Biochemist: What is the target, and where does the binder sit on it?

Structural biologist: It is a VapC family toxin from a type II toxin-antitoxin system of Synechocystis. The binder, a nanobody, is modelled against a patch of helices and loops that mixes hydrophobic and charged side chains. All structures and binding outcomes here are computed predictions, not measurements.

Biochemist: These are the sequences, numbered sequentially along each chain rather than by an antibody scheme.

Target: MKLLFDTHIILWYLEGNTNLNRNLIPVIKNPQNKLHASMASLWEVSIKVGLGKLLLDRPFCELKENLKENDFKIIDITFSDTLCNESLPLHHRDPFDRILISQAISRSMTLVSQDSKFKQYPVKILEL

Starting nanobody: QVQLVESGGGLVQAGGSLKVSCAASGRGFSTYIIAWFRQAPGKEREFVSGIRGSGRTRYADSVKGRFTISRDNTKNTVSLQMDSLKPEDTAVYYCAAYPGFLKFRTTPESFYYWGQGTQVTVSS

A model of the two together, with the target as the first chain:
């Protein structure tokens, strides 16, 4: 499966946080799954670190290589993604969540999230 | 996918020394936290020692000053030198790993990759 991970799932995985659904671990380990992280998630993390709302034990500049070493492909935001965003229903206001949903739709990816608000959108969500 | 293999377990007399090693294969090893856990018969797994990719270490209070963890990222190995061994150190020793980018965890539930374990027996 082509999987796109939301920002919280990425952070929980990288920190060993027990809020992460443990059933995701076999999915992440399965080499048949293609793991993706959005540059929008990296941007969201950079904002939280800069505001002091997120403390990292490693420098932020190491995050890209750390994700790559965990088999995540980092994807950019394309114009097609933004076209998808323009037509999304207005169920909530978080621009980072909205662009993640748009990327999952426009690129035929399954979104990985534990946030029930994503169920309101025409996006495939990984069922565990 | 990271795979972990322990070696170096065995039988040793109290007061003796033993070195256990953890060899890893796969991507991402150099940035993971690698830790040793142990499980004595009838007990739960407990944290022994852990090491970051940077070389920073943690130790359980029960082993501090007696055990030394070290890491060789060029050989993808983590070693635990165990000195002044006591009968209560008898356990199966497991190597475990997780990405550890944000925090240094010491609970088994935070670790995603596990070896099969190596037996360490300390006789009186």

Each mutant is compared with the baseline, the best design so far. Would Y98D, in the nanobody's CDR3, be considered affinity-maturing?

Structural biologist: No, it sharply erodes predicted affinity. Y98 lies against target E15 and G16, whereas the mutant cannot be placed reliably. Aspartate probably gives up useful ring surface while bringing negative charge close to E15.

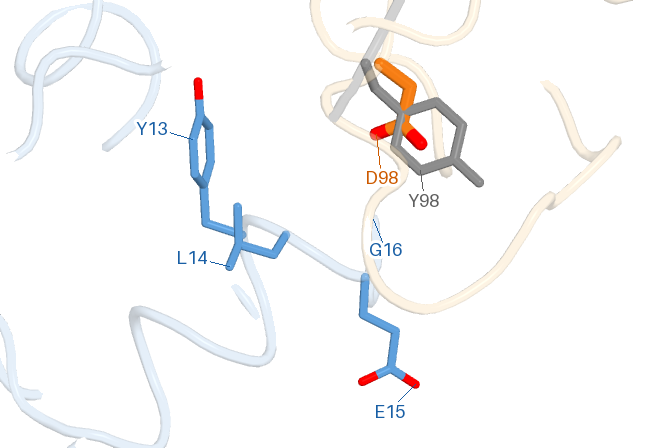
Y98D near target L14, E15 and G16, with the old side chain gray, the new one orange and target residues blue. The close-ups each come from a single predicted structure, whose polar contacts are dashed; the description keeps to bonds found in a majority of the models.

Biochemist: Does Y113W, also in CDR3, favour binding or disfavour it?

Structural biologist: It favours predicted binding and becomes the baseline. Both rings rest against target K29, so the partner is unchanged. The larger indole may cover more of the lysine's hydrocarbon chain.

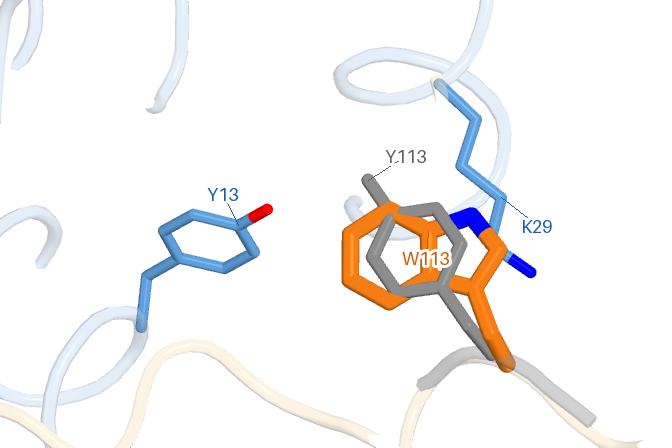
Y113W with target Y13 and K29.

Biochemist: I'm curious whether E109N with Y112M, both in CDR3, leaves the target bound more firmly.

Structural biologist: No, far less firmly in the prediction. The backbone of E109 hydrogen-bonds to target R22. Y112 nestles against target Y13 and I25 and hydrogen-bonds to the Y13 backbone, which methionine's side chain cannot readily do. The mutant has no dependable pose, and the substitutions' effects cannot be separated.

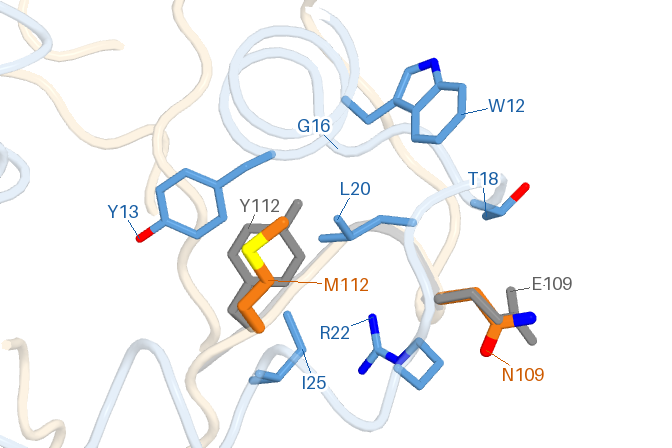
E109N and Y112M with target Y13, R22 and I25.

Biochemist: Is binding preserved, improved or reduced following R52N in CDR2 with Y98F?

Structural biologist: Improved, as modelled, and both are carried forward. R52 forms a salt bridge with target D57 but sits near the like-charged target R58. N52 hydrogen-bonds to D57 without that charge, and binder S54 gains a hydrogen bond to R58. F98 keeps the ring against target E15 and G16. Relief of repulsion is plausible, but neither substitution is tested alone.

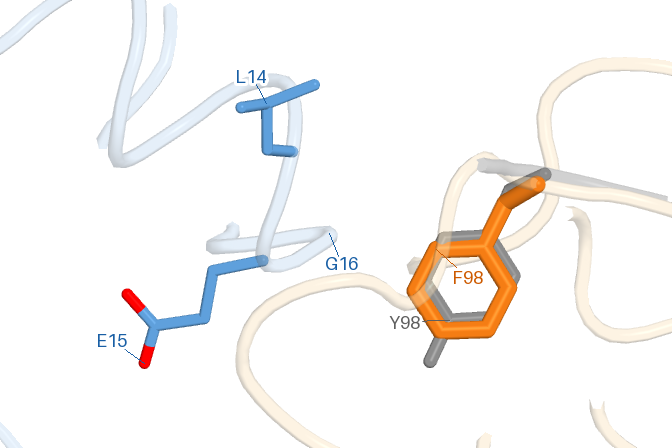
Y98F with target L14, E15 and G16.

Biochemist: True or false: F101P in CDR3, together with Y112T, changes binding very little.

Structural biologist: False; predicted binding deteriorates badly, and no convincing complex emerges. F101 touches target L56, R58, E62, L63 and N66, while its backbone hydrogen-bonds to the target's. Proline lacks both the aromatic ring and the backbone NH, and threonine removes the ring at 112. Either loss could matter.

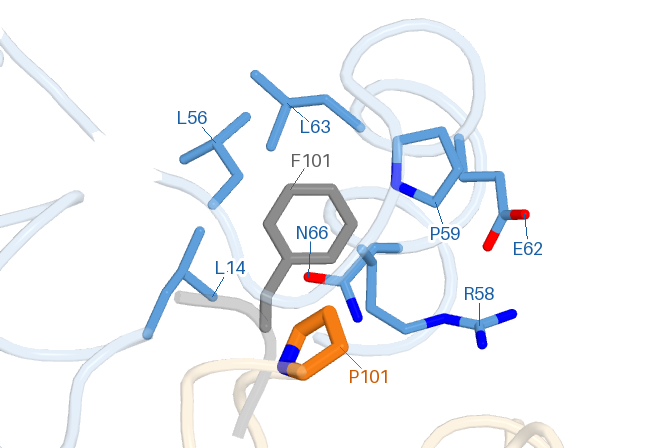
F101P, laid onto the earlier design's pose, with target L56, R58, E62, L63 and N66.

Biochemist: Would F104W with S110N, both in CDR3, mature affinity?

Structural biologist: Yes, predicted affinity rises greatly, making this the baseline. F104 only grazes target D57, whereas W104 lies against it. N110 keeps serine's hydrogen bond to the target G16 backbone. In CDR1, T31 switches its hydrogen bonding from target N66 and E69 to N70, and Y32 from N70 to K29. The indole's added surface may help, but the gain belongs to the pair.

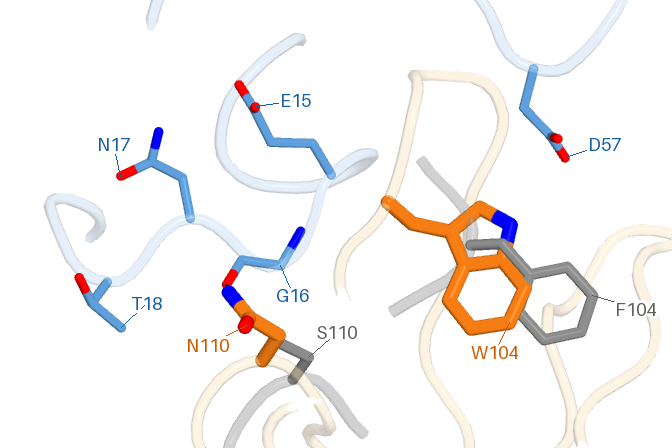
F104W and S110N with target G16 and D57.

Biochemist: Does P99Q, in CDR3, favour binding or disfavour it?

Structural biologist: It strongly disfavours predicted binding. Q99 keeps proline's contacts with target Y13 and L14 and adds a hydrogen bond to N70, though binder Y32 loses its bond to K29. The contacts don't readily explain so large a drop; perhaps proline's rigidity holds the loop in shape.

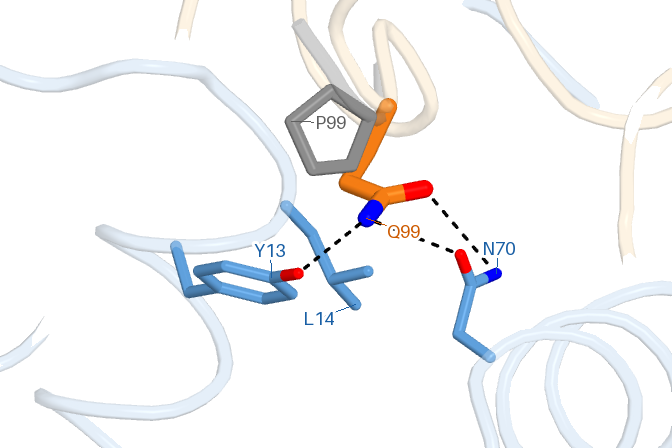
P99Q with target Y13, L14 and N70.

Biochemist: Does F101I with Y112P leave the target held more firmly than the baseline does?

Structural biologist: No, much less firmly by prediction, with no trustworthy pose. Branched isoleucine may fit poorly where the flat F101 ring lies between target L56 and L63. In this baseline, Y112 hydrogen-bonds to the backbone of target W12 and Y13 and touches G16, R22 and I25, a reach proline cannot match.

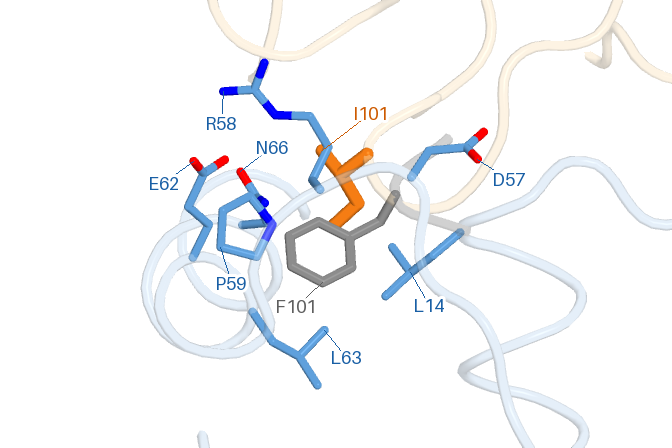
F101I with target R58, E62, L63 and N66.

Biochemist: Is binding preserved, improved or reduced after Y112D with W113Y?

Structural biologist: Greatly reduced, in the prediction, and the binding mode is uncertain. W113 rests on target I25 and K29, and reverting it undoes an earlier gain. Since the starting design is modelled in place with Y113, I suspect the greater harm comes from putting a short, charged aspartate where Y112 meets target Y13 and I25.

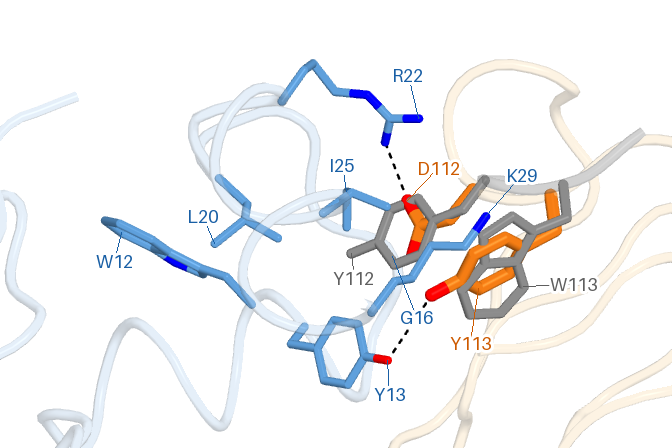
Y112D and W113Y with target Y13, I25 and K29.

Biochemist: True or false: L102F, in CDR3, changes binding very little.

Structural biologist: True, as computed, so the baseline keeps leucine. L102 sits among target L11, L14, E15, L54 and L56. Phenylalanine retains these and reaches V45, while binder G100 loses a backbone hydrogen bond to L14 and F101 gains one. This mostly hydrophobic pocket seems to accept either side chain.

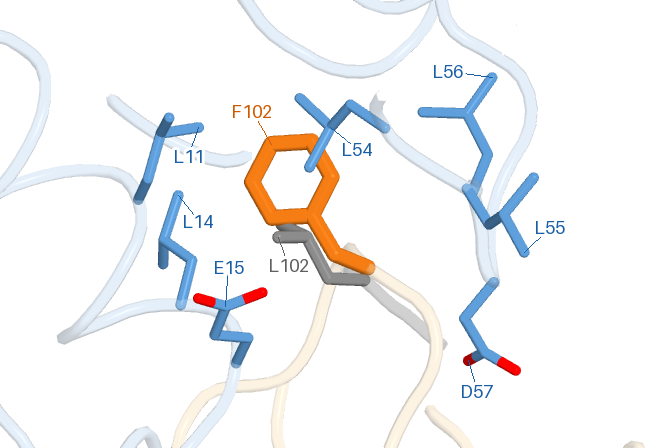
L102F with target L11, L14, E15, L54 and L56.

Biochemist: Would S54E in CDR2, with Y112T, count as affinity-maturing?

Structural biologist: No, predicted affinity falls steeply. E54 adds a salt bridge to serine's contact with target R58. T112 still touches target I25 and makes a backbone hydrogen bond to K29, but loses tyrosine's links to W12, Y13, G16 and R22. That loss may outweigh the salt bridge, though S54E alone is untested.

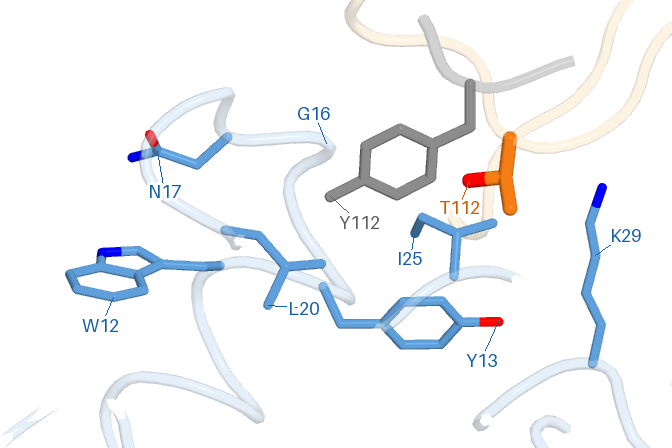
Y112T with target W12, Y13, G16, I25 and K29.

Biochemist: Does F101L with Y112A favour binding or disfavour it?

Structural biologist: It heavily disfavours predicted binding, leaving no reliable placement. Leucine is hydrophobic but offers less surface than F101 presents to target L56, R58 and L63. Alanine strips away the ring that meets target Y13 and I25. With both changed, leucine's own effect is unknown.

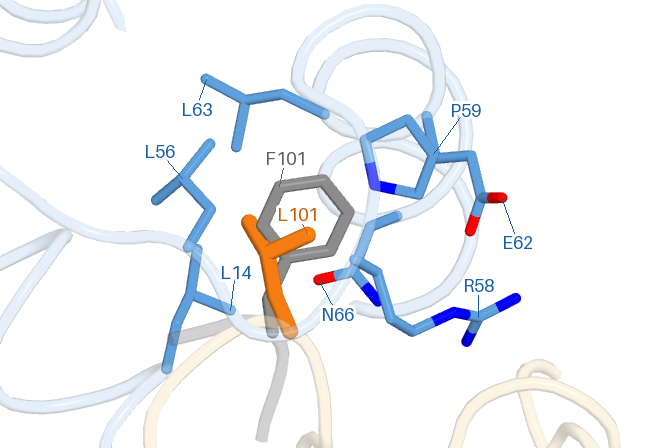
F101L with target L56, R58, L63 and N66.

Biochemist: I'm curious whether F98R leaves the target bound more firmly.

Structural biologist: No, the modelled grip is far weaker. F98 covers target L14, E15 and G16. R98 touches E15 and hydrogen-bonds to the L14 and E15 backbone, but forms no salt bridge, and binder G100 loses its backbone bond to L14. Taken with Y98D, this suggests the position prefers an aromatic ring to either charge.

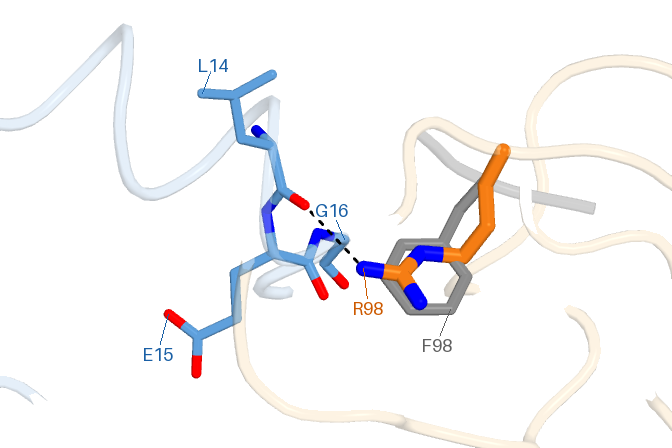
F98R with target L14, E15 and G16.

Biochemist: Is binding preserved, improved or reduced with I33K, in CDR1?

Structural biologist: Markedly reduced, the prediction says. I33 hardly reaches target D57, while K33 forms a salt bridge with it. However, binder T31 and Y32 lose their hydrogen bonds to target N70 and K29, with Y32 moving to N70. Isoleucine may support the binder's loops, or lysine may be costly to bury; the contacts don't settle it.

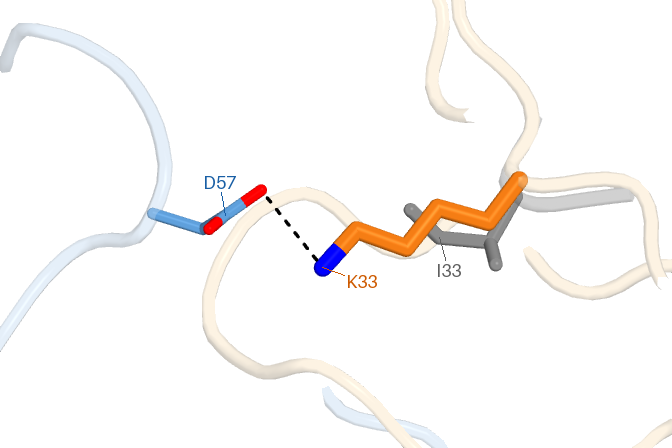
I33K with target D57.

Biochemist: True or false: R27Q with G28L, both in CDR1, changes binding very little.

Structural biologist: False; predicted binding deteriorates severely. R27 forms a salt bridge with target D71, whereas neutral Q27 lies against E69 instead. G28 just brushes E69, and L28 finds no lasting partner. The lost charge pair or the loss of glycine's flexibility could be responsible.

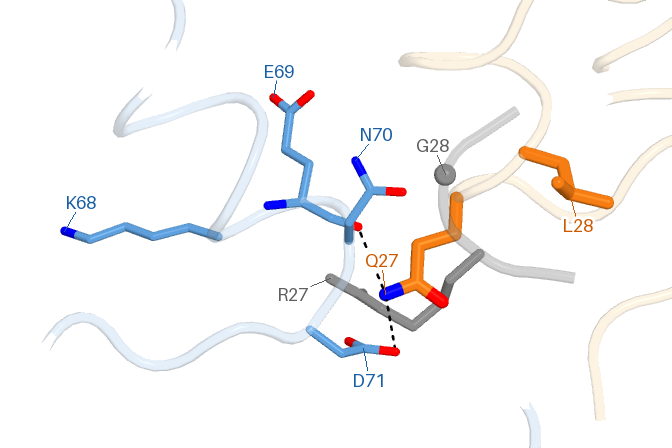
R27Q and G28L with target E69 and D71.

Biochemist: Which design is best overall?

Structural biologist: The one carrying R52N, Y98F, F104W, S110N and Y113W. Its predicted binding is far better than the starting design's, and its interface is modelled with confidence.

Final nanobody: QVQLVESGGGLVQAGGSLKVSCAASGRGFSTYIIAWFRQAPGKEREFVSGINGSGRTRYADSVKGRFTISRDNTKNTVSLQMDSLKPEDTAVYYCAAFPGFLKWRTTPENFYWWGQGTQVTVSS

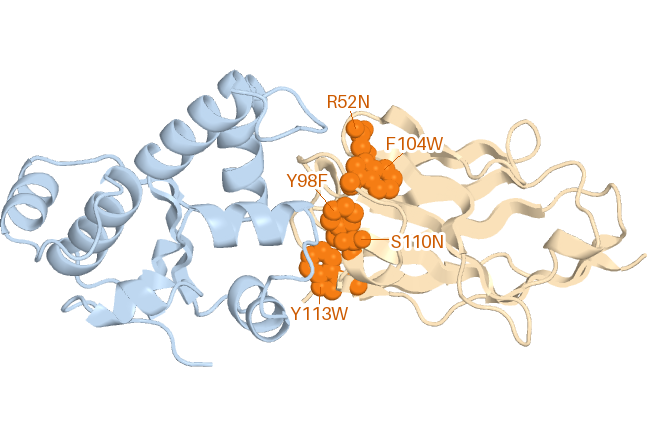
The final complex, with the target pale blue, the binder pale orange and side chains that differ from the start as orange spheres.

Biochemist: So what does this target want from a binder?

Structural biologist: The predictions favour an interface carried mainly by CDR3. They prefer an aromatic ring at binder position 98 over target L14 to G16, proline at 99, and leucine or phenylalanine at 102 in the leucine-rich pocket. They favour keeping F101 against target L56 to N66 and Y112 against Y13 and I25, though these are only ever replaced alongside other substitutions. Tryptophan suits 113, beside target K29.

Around the edges, they favour the pairs W104 with N110 and N52 with F98, which put an indole and a neutral hydrogen-bonding group by target D57, along with keeping R27 and G28 near target D71 and E69. They argue against charge at 98, lysine at 33, and trading a ring or proline for polar contacts, since a new hydrogen bond or salt bridge often accompanies weaker predicted binding here.